Mutating a nanobody against a plasmid stabilization system protein

The target is a plasmid stabilization system protein from the Patescibacteria group.

Target sequence: MQHFLSKQFEKSFSKLSRGVKSKAIGQLTIFVVDHMDVRLNNHSLAGKWSNYRSINITGNIRAIYIEVNENTARFVDIGSHPKLYG

Starting nanobody, numbered sequentially along the chain: QVQLVESGGGLVQAGDSLTLSCAASGRTSSIENMGWFRQHPGKEREFVASITWDGGDIYYADSVKGRFTISRDDVKNMVYLQMNSLKPEDTAVYYCAALVFDKDDGYVILKLYWGQGTQVTVSS

A model of the two together, with the target as the first chain:
């Protein structure tokens, strides 16, 4: 499975604190190994984000991605619950 | 390309310490995160520890926290895992891993590079 970051994800990522960036890098490493690892809390989303999935970065920071096809995942944004869903 | 070579594995007794080393070569300036995973017999690889290349922030799996220490030597492009108070449950093949954000044609692609693995066996 190929994994890439959208421009919006990169923009949102660049605004994160250094510690949250480091957590995100750690979780993305786990994702590339096994996107269903229990530490990710990977789950489908509804509403605005129908057809997208979420993984946990910190207690309140999430990364949102979509499976573009069976072999490709695209991370589309990262942020706090109010930023992403509000 | 990034190449990773682990060393330092072996057979030890419960309670002993062991230090694993990982030498990185190639395009090491592109590394964002380096760390260690381990694979128990018949299981999938599981996260052990990582250290971010830029900020040096360190993360541990709960099962090793307080016993294992990850560190790096930027001059030698080395990452180390010092494993103290080893338990039989720590028996696994330990893999060094490096996450790279690879920019290609205006896109960022996540690439994960692996070493060959080094066996750690902890007898009771």
């Amino acid at each position: 499975m190929q994994h890439f970051l959208s421009k919006q994800f990169e923009k949102s990522f660049s605004k994160l604190s250094r510690g949250v960036k480091s957590k995100a890098i750690g979780q993305l490493t786990i994702f590339v190994v096994d996107h269903m690892d229990v530490r990710l809390n990977n789950h489908s989303l509804a509403g605005k984000w129908s057809n997208y999935r979420s993984i946990n970065i910190t207690g309140n920071i999430r990364a949102i991605y979509i499976e573009v096809n069976e072999n490709t995942a695209r991370f589309v944004d990262i942020g706090s619950h109010p930023k992403l869903y509000g | 390309q990034v190449q990773l070579v682990e060393s330092g594995g072996g057979l030890v007794q419960a309670g002993d310490s062991l230090t694993l080393s990982c030498a990185a070569s190639g395009r090491t300036s592109s590394i964002e995160n380096m760390g260690w995973f381990r694979q128990h017999p018949g299981k999938e690889r599981e996260f052990v520890a990582s250290i971010t290349w830029d900020g040096g922030d360190i993360y541990y799996a709960d099962s090793v926290k307080g016993r294992f220490t990850i560190s790096r030597d930027d001059v030698k492009n080395m990452v180390y895992l010092q494993m103290n108070s080893l338990k039989p449950e720590d028996t696994a093949v330990y893999y060094c891993a490096a996450l790279v954000f690879d920019k290609d044609d205006g896109y960022v692609i996540l690439k994960l590079y692996w070493g060959q693995g080094t066996q750690v066996t902890v007898s009771s």

All structures and binding outcomes here are computed predictions, and none is an experimental measurement.

What happens when the binder has isoleucine in place of Asn33, leucine in place of Tyr59 and tryptophan in place of Phe101?

Prediction: Predicted binding is much weaker, with no reliable pose. In the parent sequence, Asn33 hydrogen-bonds to target Thr29, Tyr59 lies against target Ser22 and Lys23, and Phe101 meets target Leu5. All three CDRs change, so the cause is unresolved.

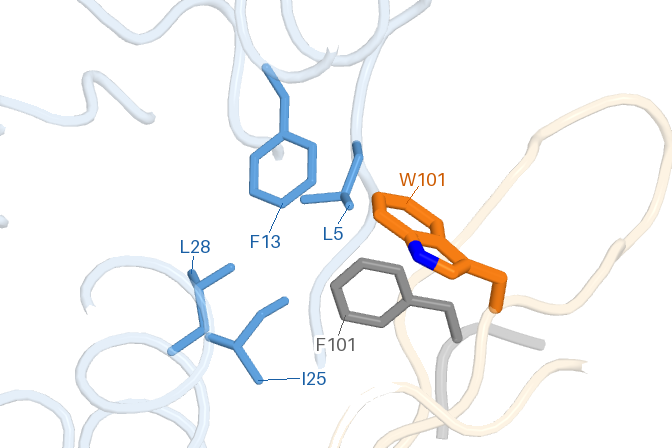
Tryptophan in place of Phe101 near target Leu5, Phe13, Ile25 and Leu28, with the old side chain gray, the new orange and the target blue. Only one of the repeated predictions is pictured each time, with dashes for its possible hydrogen bonds; the discussion ignores those that don't recur across predictions.

What about asparagine in place of Asp57, threonine in place of Phe101 and phenylalanine in place of Gly106?

Prediction: The variant has far weaker predicted binding and cannot be placed confidently. Threonine may cover target Leu5 less well than Phe101, while bulk at 106 could distort CDR3. Asp57 originally hydrogen-bonds to target Ser22.

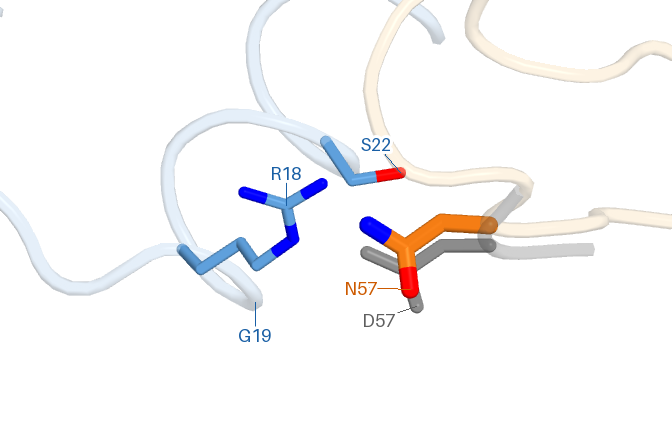
Asparagine in place of Asp57, near target Arg18, Gly19 and Ser22.

How does the binder fare with tryptophan in place of both Gly55 and Tyr59, and asparagine in place of Leu99?

Prediction: Modelled binding weakens sharply, leaving the pose uncertain. Two large rings may crowd CDR2 near target Arg18 and Ser22, and polar asparagine may poorly replace the leucine resting on target Thr29.

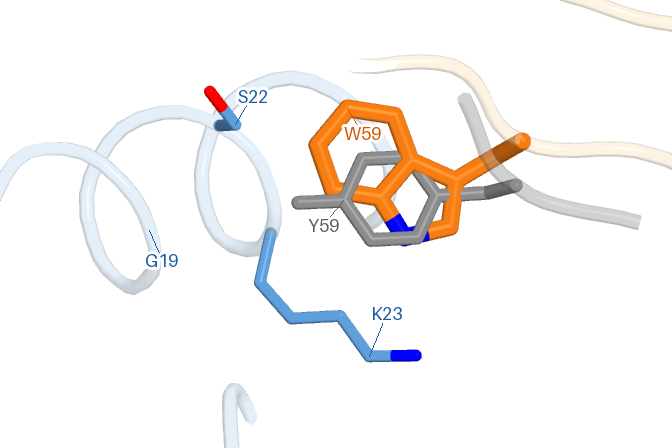
Tryptophan in place of Tyr59, near target Gly19, Ser22 and Lys23.

What follows from glutamine in place of Tyr59, tyrosine in place of Val108 and asparagine in place of Leu110?

Prediction: Much weaker binding is predicted, without a dependable pose. In the parent sequence, CDR3's Val108 and Leu110 pair backbone to backbone with target Leu5 and His3. Leu110 also contacts target Leu5, Leu28 and Val32, a hydrophobic patch unlikely to suit an amide.

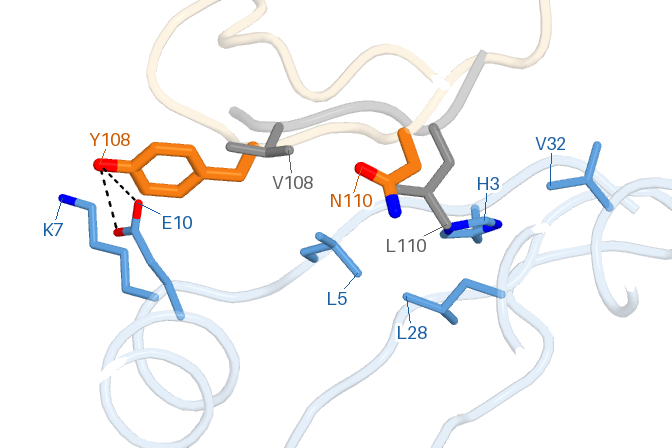
Asparagine in place of Leu110 and tyrosine in place of Val108, near target His3, Leu5, Glu10 and Leu28.

And lysine in place of Asn33, aspartate in place of Tyr59 and phenylalanine in place of Leu99?

Prediction: Predicted binding is far weaker, and no trustworthy pose emerges. Binder Asn33 and Leu99 both touch target Thr29, so added charge and bulk may fit poorly against that helix. The Tyr59 ring is lost too.

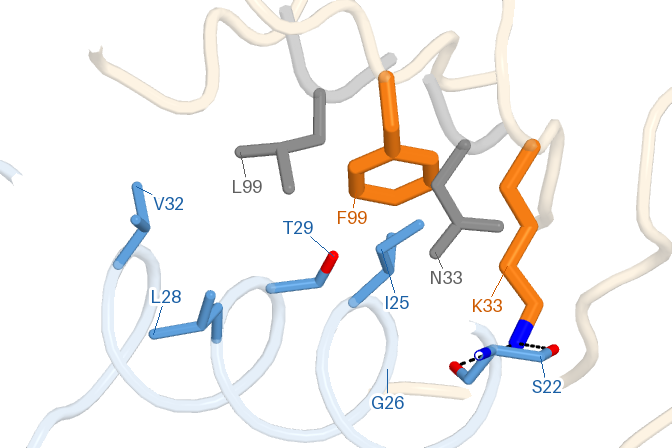
Lysine in place of Asn33 and phenylalanine in place of Leu99, near target Ile25, Leu28 and Thr29.

What comes of arginine in place of Leu110 and methionine in place of Leu112, both in CDR3?

Prediction: Computed binding is much weaker, with the placement unresolved. Both leucines contact target Val32 in the parent sequence. Methionine stays hydrophobic, so burying arginine's charge is the likelier problem.

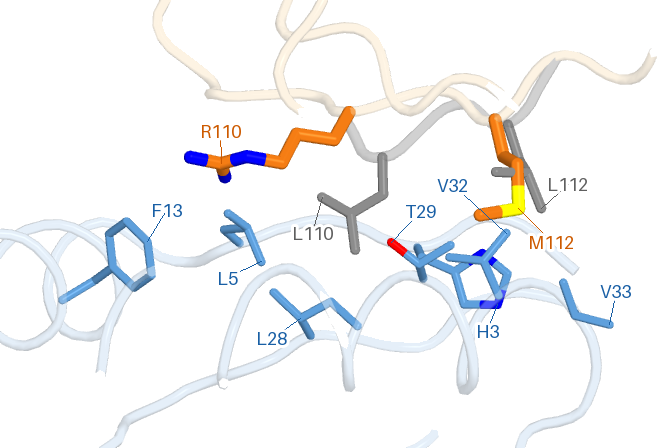
Arginine in place of Leu110 and methionine in place of Leu112, overlaid on the parent's pose near target Leu5, Leu28 and Val32.

What is the effect of alanine in place of Asn33 and arginine in place of Ile109?

Prediction: Predicted binding is about unchanged, so the starting nanobody remains the parent sequence. Alanine gives up the hydrogen bond to target Thr29, while arginine keeps isoleucine's contact with target Phe4. Binder Asp57 trades its hydrogen bond to target Ser22 for a salt bridge with Lys23. Gains and losses may cancel.

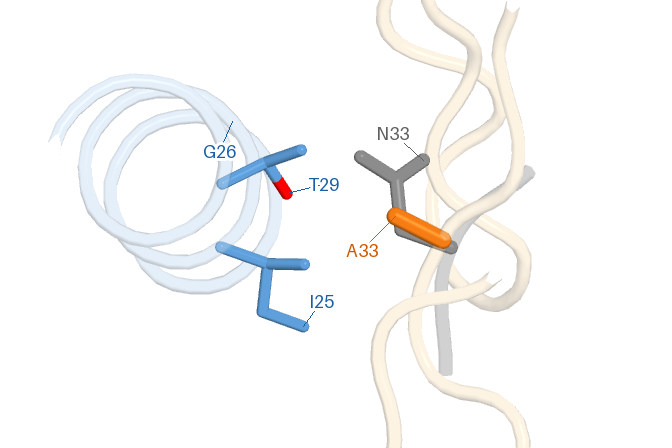
Alanine in place of Asn33, near target Ile25, Gly26 and Thr29.

How about proline in place of Glu32, tyrosine in place of Asp57 and glutamine in place of Gly106?

Prediction: Modelled binding stays similar, and the variant is not kept. Proline still touches target Ile25, and glutamine only grazes target Lys7. Tyrosine loses the hydrogen bond to target Ser22 but lies against Ser22 and Lys23, apparently taking over packing from binder Tyr59.

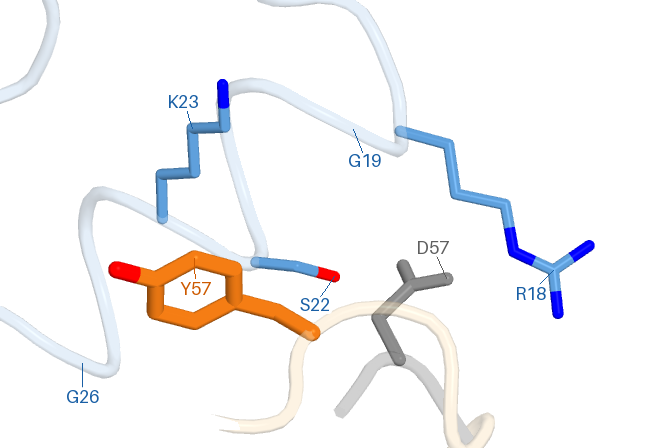
Tyrosine in place of Asp57, near target Ser22 and Lys23.

What results from isoleucine in place of Gly55 and arginine in place of Ile109?

Prediction: Predicted binding is stronger, and this variant becomes the parent sequence. In CDR2, isoleucine exchanges glycine's backbone hydrogen bond to target Arg18 for packing against Arg18 and Ser22, and binder Asp54 gains a salt bridge to that arginine. Binder Arg109 retains contact with target Phe4. Since Arg109 brings no gain alongside Ala33, the added surface of Ile55 is the likelier cause, though it is not tested alone.

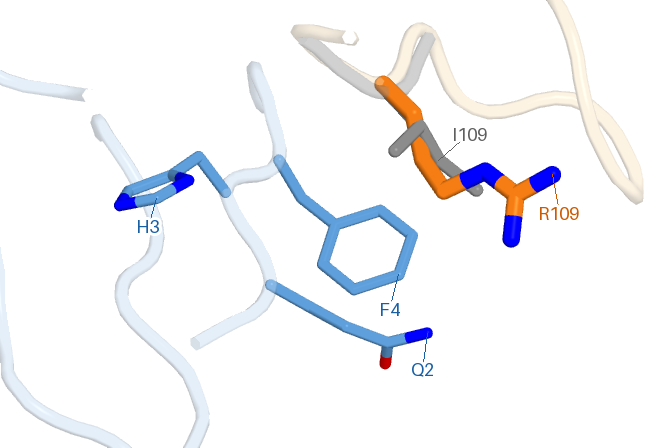
Arginine in place of Ile109, near target Gln2, His3 and Phe4.

How does this parent sequence respond to tyrosine in place of Glu32 and serine in place of Asp57?

Prediction: Its predicted binding becomes much weaker. Tyrosine still meets target Ile25, and serine keeps the hydrogen bond to target Ser22 but loses the packing there. Binder Gly106 also loses a backbone hydrogen bond to target Lys7. These modest shifts do not explain so large a drop.

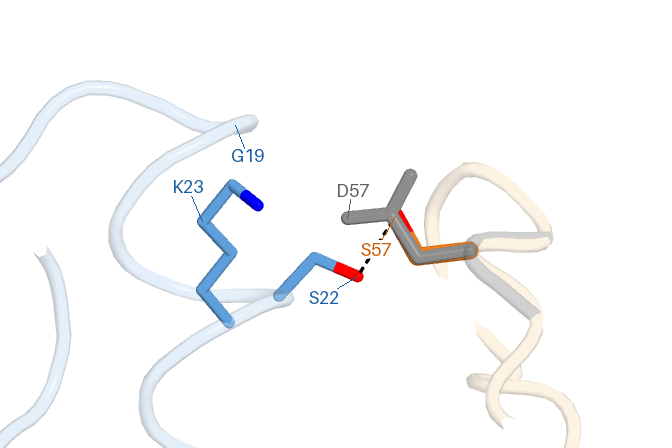
Serine in place of Asp57, near target Gly19, Ser22 and Lys23.

What about asparagine in place of Asp57, tyrosine in place of Leu99 and valine in place of Leu110?

Prediction: Far weaker binding is computed, with no convincing pose. Valine may be too short to reach target Leu28 and Val32, tyrosine may crowd target Thr29, and asparagine removes a negative charge near target Lys23.

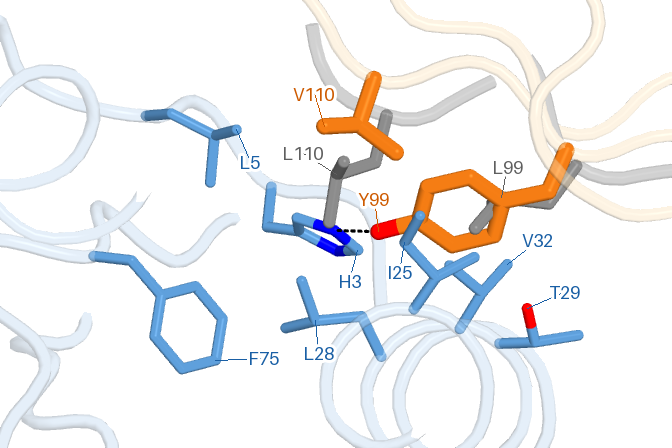
Tyrosine in place of Leu99 and valine in place of Leu110, near target Leu5, Leu28, Thr29 and Val32.

What happens with alanine in place of Asn33, glycine in place of Tyr107 and methionine in place of Leu112?

Prediction: Stronger binding is predicted, and all three mutations enter the parent sequence. Methionine reaches target Thr29 as well as Val32, while alanine drops the hydrogen bond to Thr29 and glycine gives up contact with target Phe4. Binder Thr52, Tyr59 and Leu99 gain packing against target Ile25, Gly26 and Val32, respectively. A small residue at 33 and a flexible one at 112 may let the helix sit closer, but no mutation is isolated.

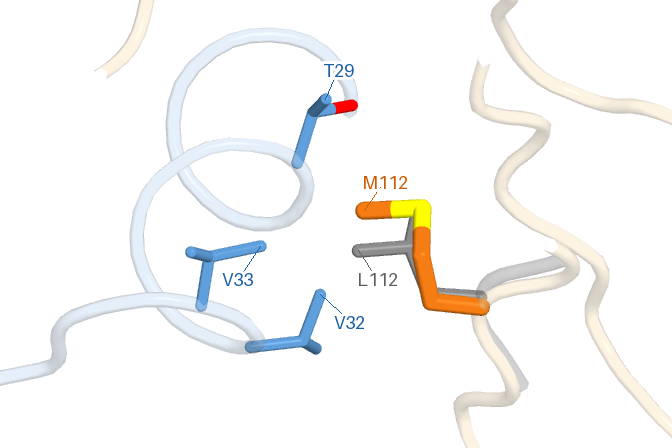
Methionine in place of Leu112, near target Thr29, Val32 and Val33.

In CDR2, what do histidine in place of Asp57 and threonine in place of Tyr59 do?

Prediction: Predicted binding holds roughly level, and the parent sequence stays. Histidine replaces a hydrogen bond to target Ser22 and a salt bridge to Lys23 with packing against both. Threonine loses tyrosine's contact with target Gly26, suggesting that the ring is dispensable here.

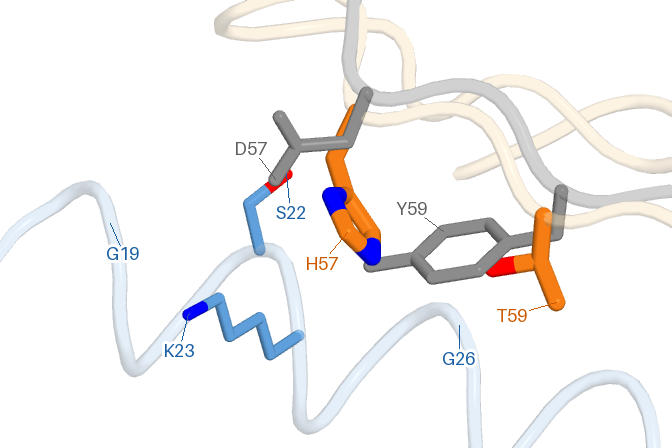
Histidine in place of Asp57 and threonine in place of Tyr59, near target Ser22, Lys23 and Gly26.

What of glutamate in place of both Asp54 and Asp104, with arginine in place of Lys103?

Prediction: Computed binding is much the same, and none is carried forward. Binder Glu54 keeps the salt bridge to target Arg18 but loses the packing, Arg103 gains a bridge to target Glu10, and Glu104 only brushes target Phe4. The new bridge may add little because water competes for exposed charges.

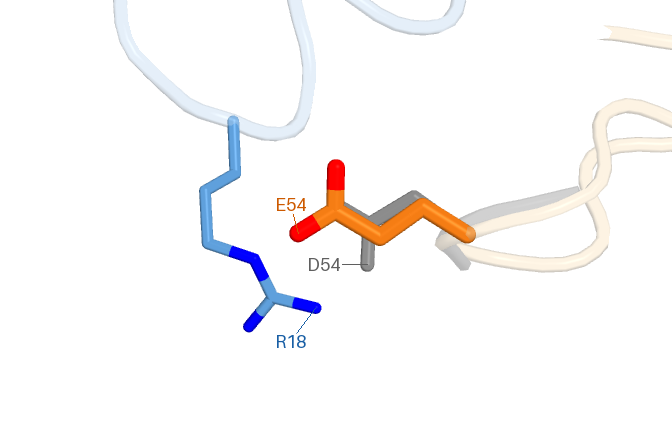
Glutamate in place of Asp54, near target Arg18.

And threonine in place of Ser30, glutamate in place of Asp54 and arginine in place of Lys103?

Prediction: Predicted binding is again essentially unchanged, as is the parent sequence. The same bridges to target Arg18 and Glu10 form, and CDR1 position 30 makes no lasting contact as either residue.

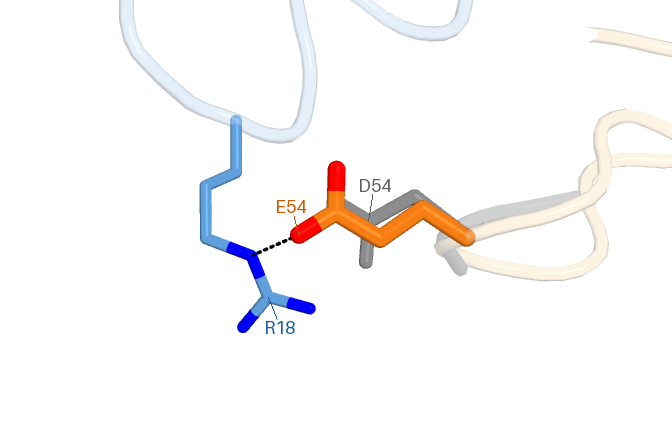
Glutamate in place of Asp54, shown with target Arg18.

What follows from valine in place of Ser50, proline in place of Ile55 and phenylalanine in place of Leu110?

Prediction: Modelled binding is much weaker, and the variant is dropped. Valine gains packing against target Thr29, and proline still meets target Arg18 and Ser22. Phenylalanine keeps leucine's contacts and adds target Phe4 and Phe75. However, binder Leu99 loses target Val32 and binder Phe101 loses target Phe13, so the ring may displace its neighbors. Proline could also strain CDR2.

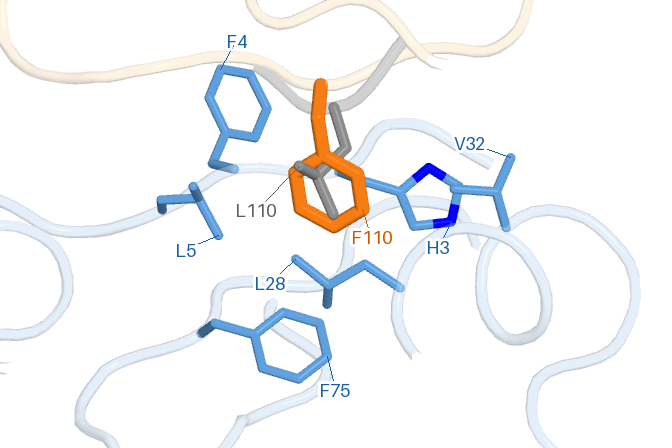
Phenylalanine in place of Leu110, near target His3, Phe4, Leu5, Leu28, Val32 and Phe75.

The best design carries Ala33, Ile55, Gly107, Arg109 and Met112. Its predicted binding is far stronger than the starting nanobody's, and its interface is confidently modelled.

Final sequence: QVQLVESGGGLVQAGDSLTLSCAASGRTSSIEAMGWFRQHPGKEREFVASITWDIGDIYYADSVKGRFTISRDDVKNMVYLQMNSLKPEDTAVYYCAALVFDKDDGGVRLKMYWGQGTQVTVSS

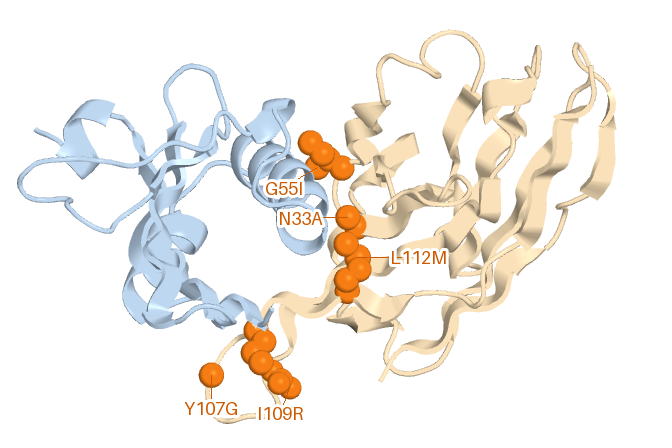
The final complex, with the target pale blue, the binder pale orange and mutated side chains as orange spheres.

What does this target want from a binder?

The predictions favor a CDR3 whose Val108 and Leu110 pair with the target strand at Leu5 and His3, while hydrophobic Leu99, Phe101, Leu110 and Met112 cover the target surface around Leu5, Leu28, Thr29 and Val32. Framework aromatics Phe37 and Trp114 cover target Val33. In CDR2, they favor isoleucine at 55 and an acid at 54, both facing target Arg18. Position 57 accepts aspartate or a ring, whereas variants with asparagine or serine there fare poorly.

The predictions argue against replacing Leu99, Phe101 or Leu110: every variant that does so has much weaker predicted binding, although each carries other mutations too. An extra salt bridge to target Glu10 brings no evident predicted gain.